# Minibinder design against a Brevundimonas VapC family toxin

The target is a VapC family toxin from a type II toxin-antitoxin system of Brevundimonas.

Target sequence: MTITIDTNVLVRLIVGDDPDQTRSARTEVLAAERVVVTLVALCEAVWVLKSRYGFGRDEIGRAIGVFLSIPSVIVDRPTVEHGLAHLNEGGDFTDAIIAAEGLALGGQSFVSFDRKAIRRLTQSGLAARLPGTLAK

Starting binder, 74 residues: MTPFERAYLREVEAAAEDGGLSPRMKKILKNFGIFYDDNPEIKEILEELIKHPDDKKIPEELLQKIRDLLEKNR

Predicted structure:
């Protein structure tokens, strides 16, 4: 069977802080032929790990990396791998996902008020700018 | 070894090289290691890493076991 898991199921698999829910999540994933994870759920999980559990950048990267090693996991792998590379360089995972998804949809430039995001994404080869700076 | 087992083991190697494994990192690796229970070489390595004291540098001998496994099963 093909299932889609939400943010909380993914967080239980990673953190394991509720023994019963963690066991149920493992059982569901082990029984499924395919486990779909959306970009939205991944971005939310990263935020939860950082903000609620105090995970550092390396721990988040490892957690997502080992999750992607599960054969049944179906995700937009090129986009997630781009986000992981950006995270490893000190960037924000979600910003990289937004930028990559925007490009796939035909976006030509990433527009943000976050000067650090602009600097990091520009360094990785993406067009990025502050609002109101289009002219020249 | 499957490409997925290799990917898992590369993440294990990277985590272990970083000056020791925290309790949190051990739990992450253990939580996902269950998907590779049918690979006795991965299972043995994971058990050795988890038994090693928290936040203590992983012995080079154990790191070399991981690297040898990755090289042997290319």
């Amino acid at each position: 069977m093909t299932i889609t898991i939400d943010t909380n199921v993914l967080v239980r698999l990673i953190v394991g802080d509720d023994p019963d829910q963690t066991r149920s999540a493992r059982t569901e994933v082990l029984a499924a032929e395919r486990v779909v994870v959306t970009l939205v759920a991944l971005c939310e999980a990263v935020w939860v790990l950082k903000s609620r559990y105090g995970f550092g950048r390396d721990e988040i990267g490892r957690a997502i990396g080992v999750f992607l090693s599960i054969p049944s996991v179906i995700v937009d792998r090129p986009t997630v791998e781009h986000g992981l590379a950006h995270l490893n360089e000190g960037g924000d995972f979600t910003d990289a996902i937004i930028a990559a998804e925007g490009l796939a949809l035909g976006g030509q430039s990433f527009v943000s008020f976050d000067r650090k995001a602009i600097r990091r994404l520009t360094q990785s080869g993406l067009a990025a700018r502050l609002p109101g700076t289009l002219a020249k | 070894m499957t490409p997925f087992e290799r990917a898992y083991l590369r993440e294990v190697e990277a985590a272990a090289e970083d000056g020791g494994l925290s309790p949190r990192m051990k739990k992450i690796l253990k939580n996902f290691g269950i998907f590779y229970d049918d690979n006795p070489e991965i299972k043995e390595i994971l058990e050795e890493l988890i038994k090693h004291p928290d936040d203590k540098k992983i012995p080079e001998e154990l790191l070399q076991k991981i690297r040898d496994l990755l090289e042997k099963n290319r």

All structures and outcomes here are computed rather than measured, and each effect comes from comparing predicted interfaces.

Candidate 1. After Phe32Lys, the binder is predicted to lose affinity relative to the parent, here the starting design. Phe32, on the binder's second helix, rests against target Leu13, Ile14, Val66, Phe67 and Ile70. The lysine variant has no reliable pose, plausibly because burying a charge in this hydrophobic patch is costly.

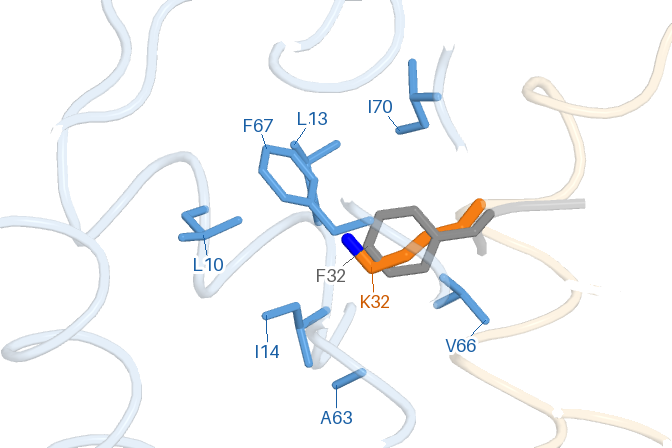
Phe32Lys laid onto the parent's pose near target Leu13, Ile14, Val66, Phe67 and Ile70, with the old side chain gray, the new one orange and target residues blue. Throughout, dashed lines are the polar contacts of just the one model drawn; the description keeps to bonds found in a majority of the models.

Candidate 2. Phe4Tyr and Glu13Lys, placed together in the parent's first helix, seem favorable to predicted binding. Tyr4 lies against target Ser69 and Pro71 just as phenylalanine does, and binder position 13 has no steady contact before or after. Binder Ala15 newly meets target Arg62, but neither mutation can be singled out. Both carry forward.

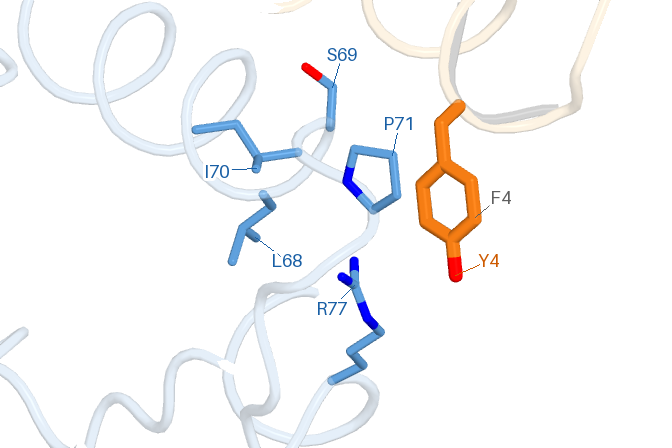
Phe4Tyr beside target Ser69, Ile70 and Pro71.

Candidate 3. The computed binding outcome for Glu11Leu, compared with the parent, is a large loss. Glu11, on the first helix, forms a salt bridge with target Arg62 and lies over Gly65 and Val66. Leucine changes both charge and shape, and without a dependable pose the contacts cannot say which matters.

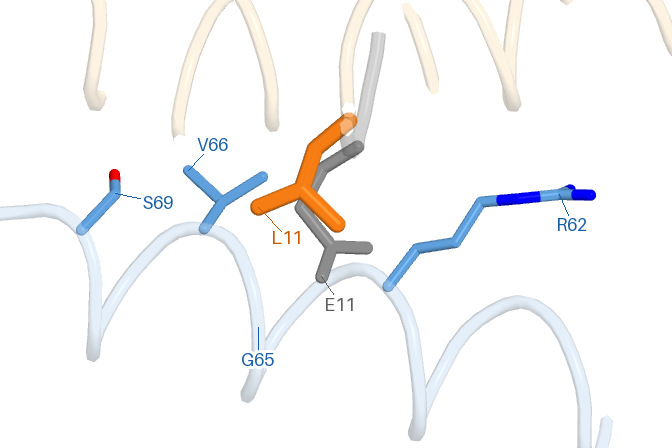
Glu11Leu near target Arg62, Gly65 and Val66.

Candidate 4. With Tyr4Phe, Glu11Leu, Ala15Val and Tyr36Leu, predicted affinity falls below the parent's. The model cannot place this variant with confidence. Glu11Leu is already costly alone, and Tyr36Leu removes a side chain that hydrogen-bonds to target Ser69 and the Ile70 backbone. The share of each mutation is unknown.

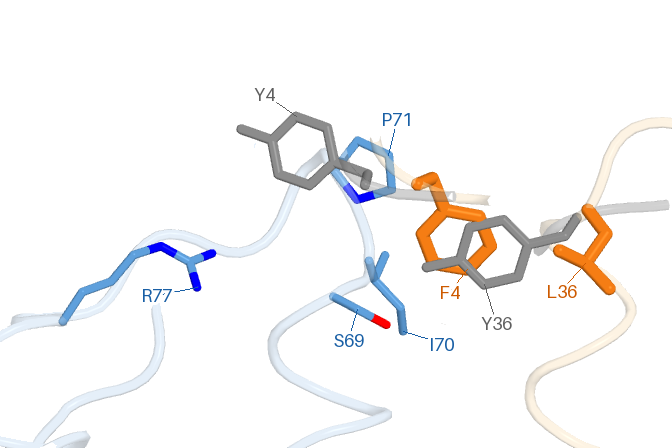
Tyr4Phe and Tyr36Leu near target Ser69, Ile70 and Pro71.

Candidate 5. Against the target, Phe32Ile makes for a better predicted binder. Isoleucine keeps the contacts with target Val66, Phe67 and Ile70 while giving up Leu13 and Ile14. A compact hydrophobic side chain may seat more comfortably than the ring, despite reaching less of the patch. Ile32 joins the parent.

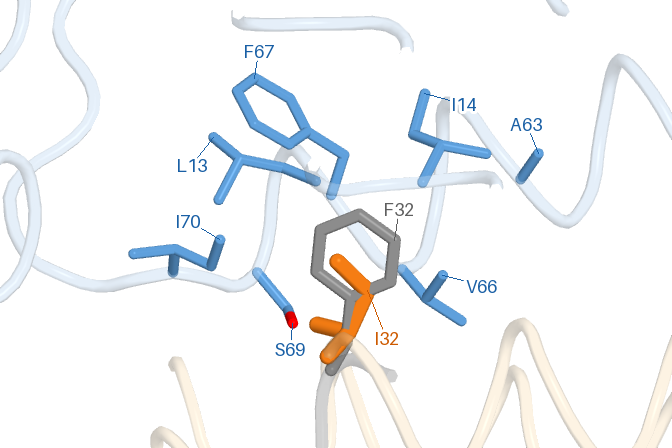
Phe32Ile among target Leu13, Ile14, Val66, Phe67 and Ile70.

Candidate 6. With Ser22His and Asn31Val, the binder is expected to bind far less tightly, and no clear pose emerges. Ser22, in a binder loop, only grazes target Glu59. Asn31, on the second helix, hydrogen-bonds to target Arg26 and the backbone of Ile14 and Val15. Valine's side chain cannot make these bonds, so it is the likelier cause.

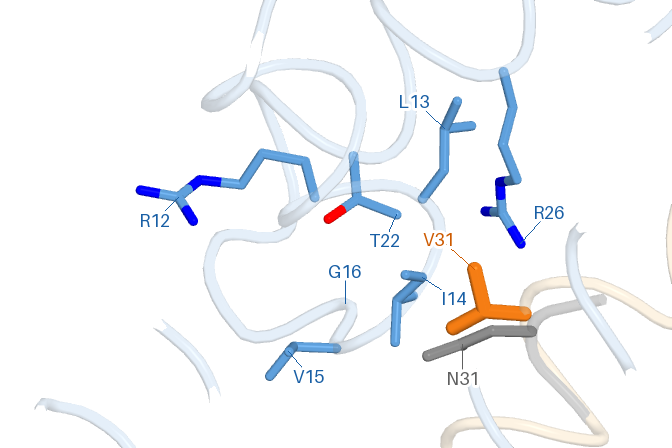
Asn31Val near target Ile14, Val15 and Arg26.

Candidate 7. After Arg24Lys, the binder shows a loss in predicted affinity relative to the parent. At this second-helix position, lysine keeps the salt bridge with target Glu59, the packing against Phe55 and the hydrogen bond to the Gly54 backbone. It loses the bond to the Tyr53 backbone, which arginine's broader guanidinium group reaches, and that may explain the cost in this parent.

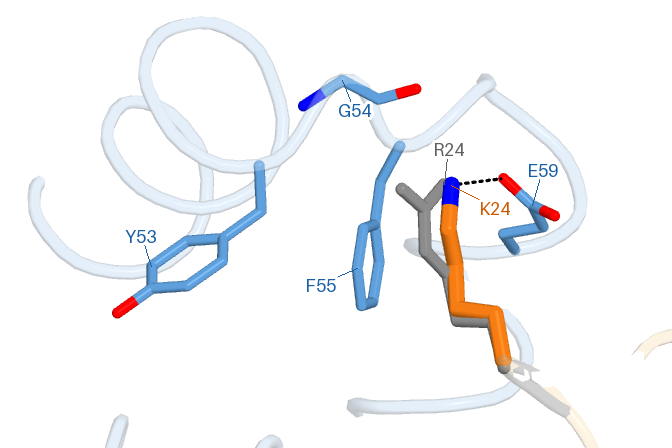
Arg24Lys beside target Tyr53, Gly54, Phe55 and Glu59.

Candidate 8. It seems that Ala14Phe, Asp18Glu, Asn31Asp and Tyr36His are together very unfavorable to predicted binding. No trustworthy pose remains. In the parent, Ala14 and the loop residue Asp18 sit by target Arg62, and Tyr36 hydrogen-bonds to target Ser69. Aspartate at binder position 31 cannot donate hydrogen bonds to backbone carbonyls as asparagine can, though any of the four could contribute.

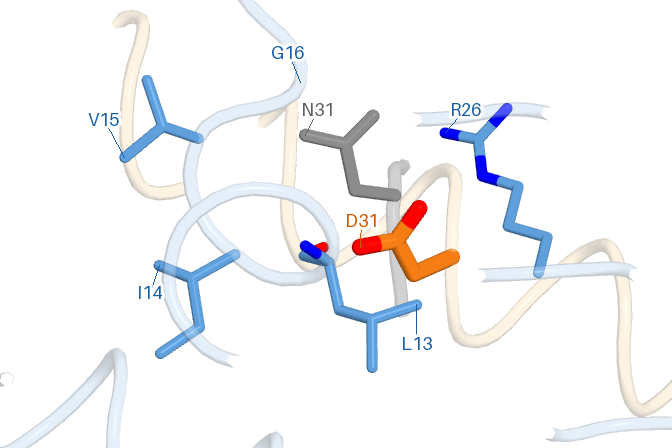
Asn31Asp laid onto the parent's pose near target Ile14, Val15 and Arg26.

Candidate 9. The modelled outcome for Ala14Gly, with the parent as the point of comparison, is a wash. Ala14, on the first helix, only brushes target Arg62, so its methyl group probably contributes little. Glycine's backbone hydrogen-bonds to that arginine and binder Ile28 gains contact with target Ile14, without net benefit. The parent keeps alanine.

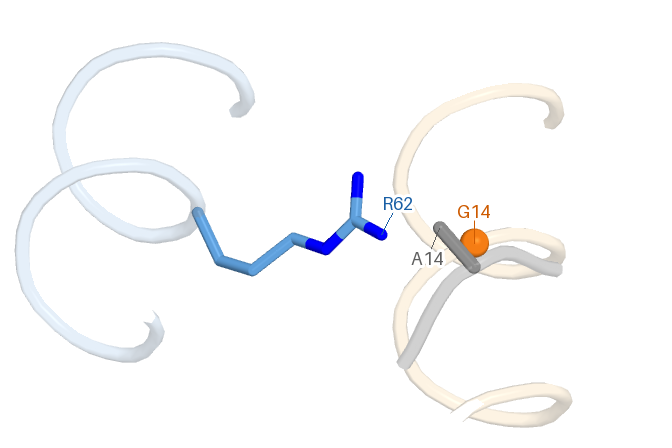
Ala14Gly beside target Arg62.

Candidate 10. For Ala15Val with Ile32Asn, predicted affinity is greatly diminished versus the parent, and the pose is uncertain. Ala15 makes only slight contact with target Arg62, whereas Ile32 nestles against target Val66, Phe67 and Ile70. A polar amide there would echo the lysine of candidate 1, although the valine may add to the loss.

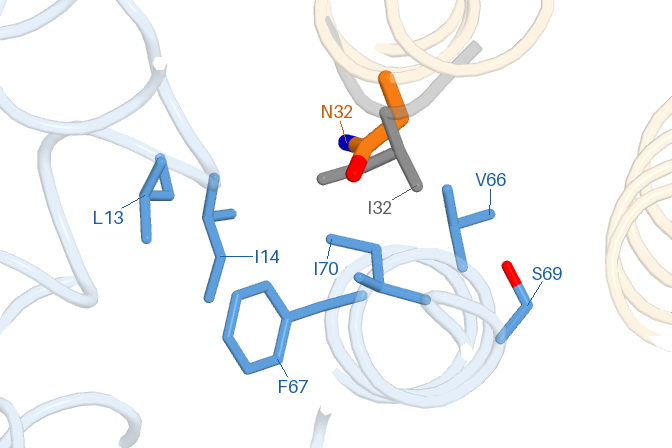
Ile32Asn near target Val66, Phe67 and Ile70.

Candidate 11. Glu11Lys, Ala15Gly, Arg24Trp and Lys27Leu make for a much worse predicted binder, with no settled pose. Tryptophan cannot reproduce the salt bridge from Arg24 to target Glu59, and Lys11 would bring positive charge near target Arg62. Glycine may also loosen the first helix. These are possible causes, none tested separately.

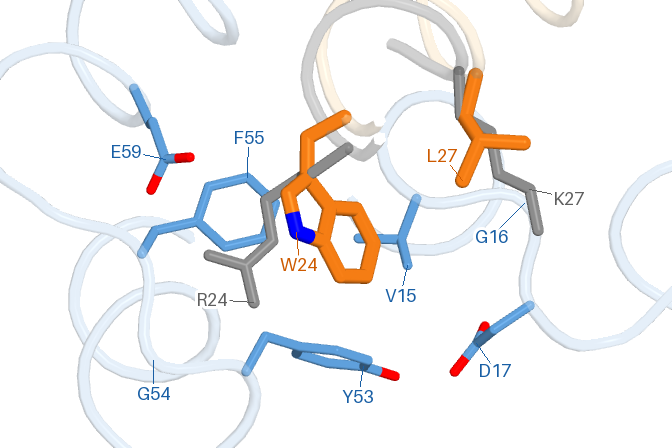
Arg24Trp and Lys27Leu laid onto the parent's pose near target Val15, Gly16, Phe55 and Glu59.

Candidate 12. With Ile28Val, the binder appears in the model to bind more tightly. Valine, on the second helix, retains the contacts with target Phe55 and Ala63 and adds Ile14. Being one carbon smaller may let it settle closer to this nonpolar surface. Val28 carries forward.

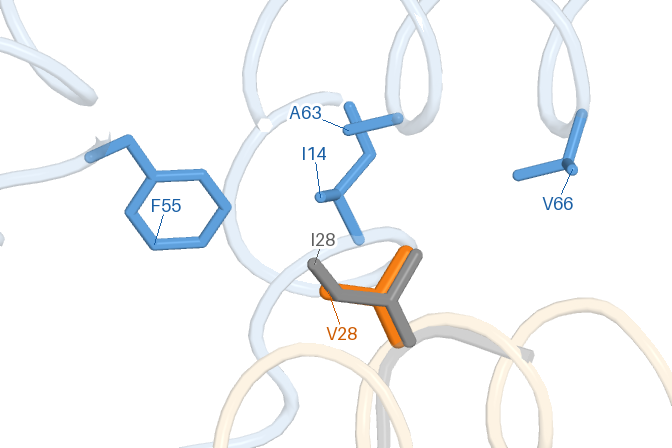
Ile28Val among target Ile14, Phe55 and Ala63.

Candidate 13. After Tyr36Phe, the binder is predicted to gain affinity over the parent. Tyr36, on the second helix, hydrogen-bonds to target Ser69, while phenylalanine instead packs against Ser69 and Pro71. A ring against proline is a common favorable contact, and here it seems worth more than the hydrogen bonding. Phe36 is kept.

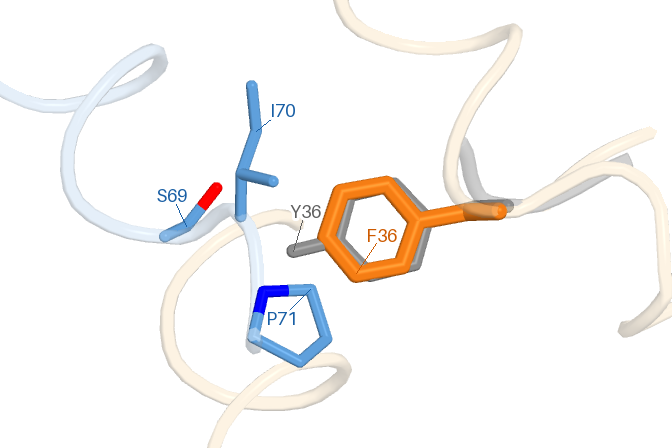
Tyr36Phe beside target Ser69, Ile70 and Pro71.

Candidate 14. Tyr8Thr, when placed in the parent, seems strongly unfavorable to predicted binding. Tyr8 extends from the first helix to cover target Val66, and the threonine variant cannot be placed reliably. Threonine is probably too short to supply that cover, and it is also a poorer helix former.

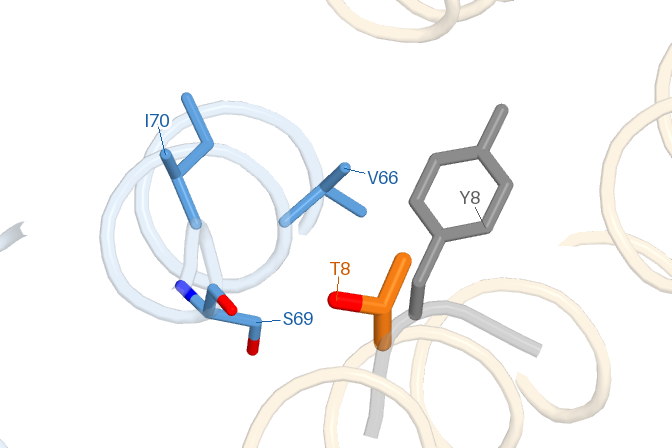
Tyr8Thr near target Val66, Ser69 and Ile70.

Candidate 15. The computed outcome for Glu11Ile with Ile32Phe is a large loss against the parent. Glu11 lacks its earlier salt bridge in this parent, and Ile11 keeps its contacts with target Gly65 and Val66 while adding Arg62. Phe32 regains target Leu13 and Ile14, but binder Phe35 loses target Leu13 and binder Phe36 loses target Pro71. The restored ring may displace its neighbors, which would fit candidate 5.

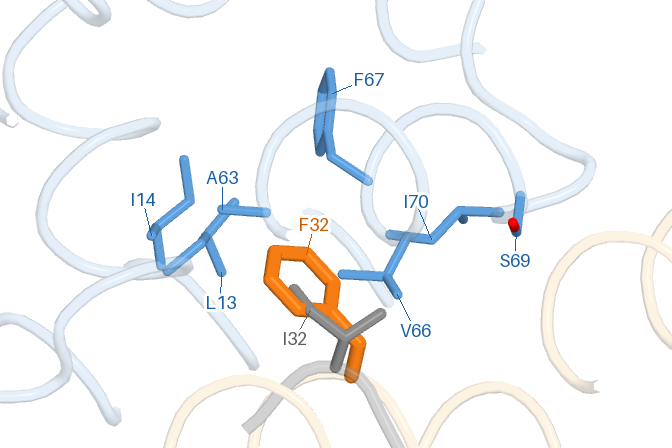
Ile32Phe among target Leu13, Ile14, Val66, Phe67 and Ile70.

Candidate 16. With Ala14Trp, Arg24Tyr, Lys27Tyr and Asn31Trp, predicted affinity drops far below the parent's. All four rings find target surface, but Tyr24 gives up the bonds to target Tyr53, Gly54 and Glu59. Trp31 trades the hydrogen bonds to target Ile14, Val15 and Arg26 for one to the Leu13 backbone. Binder Val28, Ile34 and Phe35 also lose contacts, suggesting that the bulk disturbs the fit.

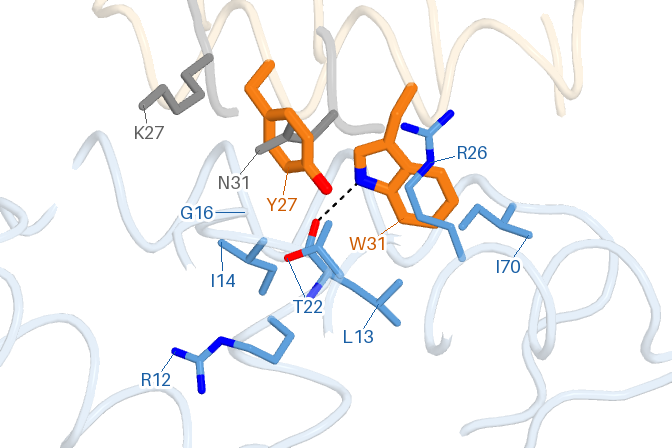
Asn31Trp and Lys27Tyr near target Leu13, Ile14, Gly16 and Arg26.

Candidate 17. Against the target, Tyr4Gln, Tyr8Phe, Glu11Ala and Phe35Leu make for a worse predicted binder. Gln4 still meets target Pro71 and Phe8 still covers target Val66, but Ala11 no longer reaches target Gly65. On the second helix, Leu35 keeps target Leu30 and Ile70 and gains Arg26, while losing Leu13 and Val29. Thinner hydrophobic packing is a plausible cause.

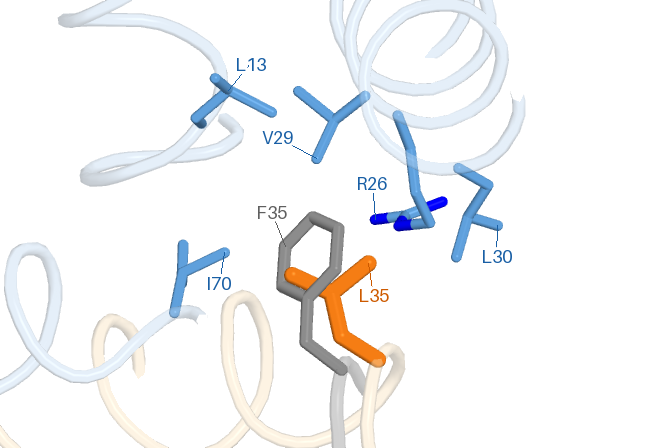
Phe35Leu near target Leu13, Arg26, Val29, Leu30 and Ile70.

Candidate 18. With Arg24Met, Asn31Leu, Ile34Leu and Phe36Leu, the binder is expected to bind much less tightly, and its placement is unresolved. The set removes the charge facing target Glu59, the amide bonded to target Ile14, Val15 and Arg26, and the ring against target Pro71. Nonpolar chains probably cannot stand in for the first two.

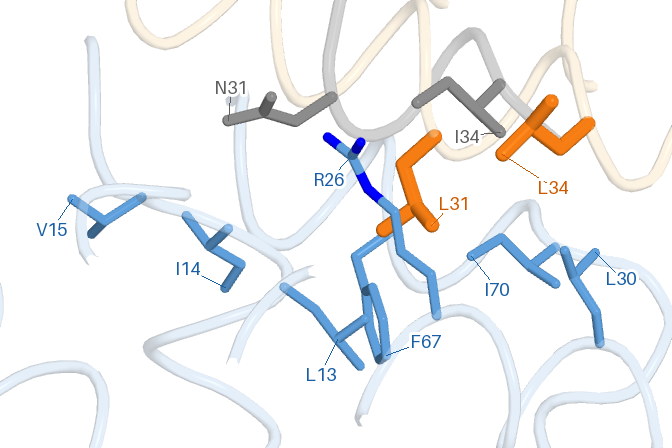
Asn31Leu and Ile34Leu near target Ile14, Val15, Arg26 and Leu30.

Candidate 19. After Glu11Ile, Arg24Lys, Lys27Gln and Leu29Phe, the binder shows a predicted gain in affinity over the parent. Ile11 adds packing against target Arg62, and Phe29, on the second helix, turns a glancing contact with target Val66 into a firm one. Lys24 again loses target Tyr53 but holds Gly54 and Glu59, while position 27 still only skims target Val15. Binder Asp18 gains a salt bridge with target Arg62. Lys24 is costly alone in an earlier parent, so the added packing may compensate, but no mutation can claim the gain. All four carry forward.

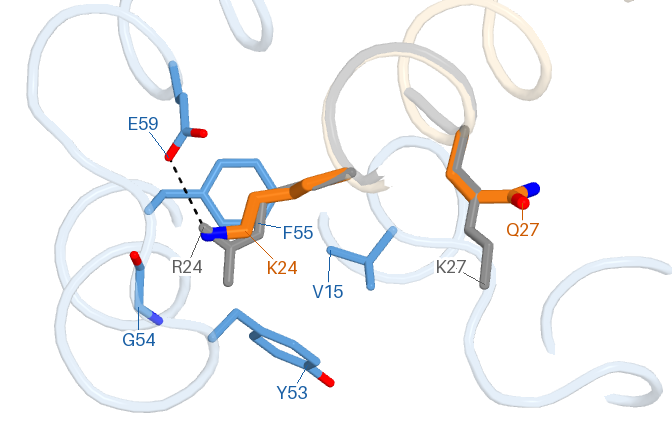
Arg24Lys and Lys27Gln near target Val15, Gly54, Phe55 and Glu59.

Candidate 19 is the best design overall, with a confidently modelled interface and far better predicted binding than the start. It carries Phe4Tyr, Glu11Ile, Glu13Lys, Arg24Lys, Lys27Gln, Ile28Val, Leu29Phe, Phe32Ile and Tyr36Phe.

Final sequence: MTPYERAYLRIVKAAAEDGGLSPKMKQVFKNIGIFFDDNPEIKEILEELIKHPDDKKIPEELLQKIRDLLEKNR

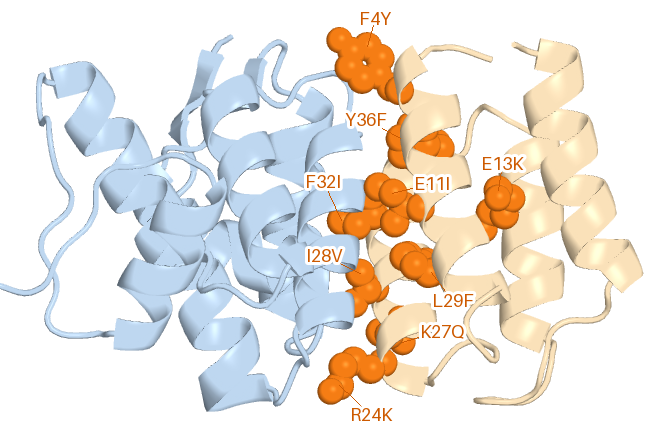
The whole final complex, with the target pale blue, the binder pale orange and side chains that differ from the start as orange spheres.

The predictions favor a closely fitted hydrophobic center. Binder Val28 and Ile32 cover target Ile14, Phe55, Ala63, Val66, Phe67 and Ile70, and each outperforms the larger residue it replaces. Rings suit the surrounding positions: binder Tyr8 over target Val66, binder Phe35 against target Leu13, Val29, Leu30 and Ile70, and binder Phe36 by target Ser69 and Pro71. Ile11 and Phe29 also meet target Val66 in the best design, though neither is tested alone.

At the polar sites, the predictions favor a positive side chain at binder position 24, facing target Glu59 and the Gly54 backbone, with arginine ahead in the one direct comparison. They also favor Asn31 for target Arg26 and the Ile14 and Val15 backbone. Every candidate that replaces it fares much worse, though always with other mutations present.

The changes to avoid, on this computed evidence, are a charged or polar residue at binder position 32, threonine at 8, leucine at 11, and several bulky rings added at once. Extra contacts alone do not mean better predicted binding to this target.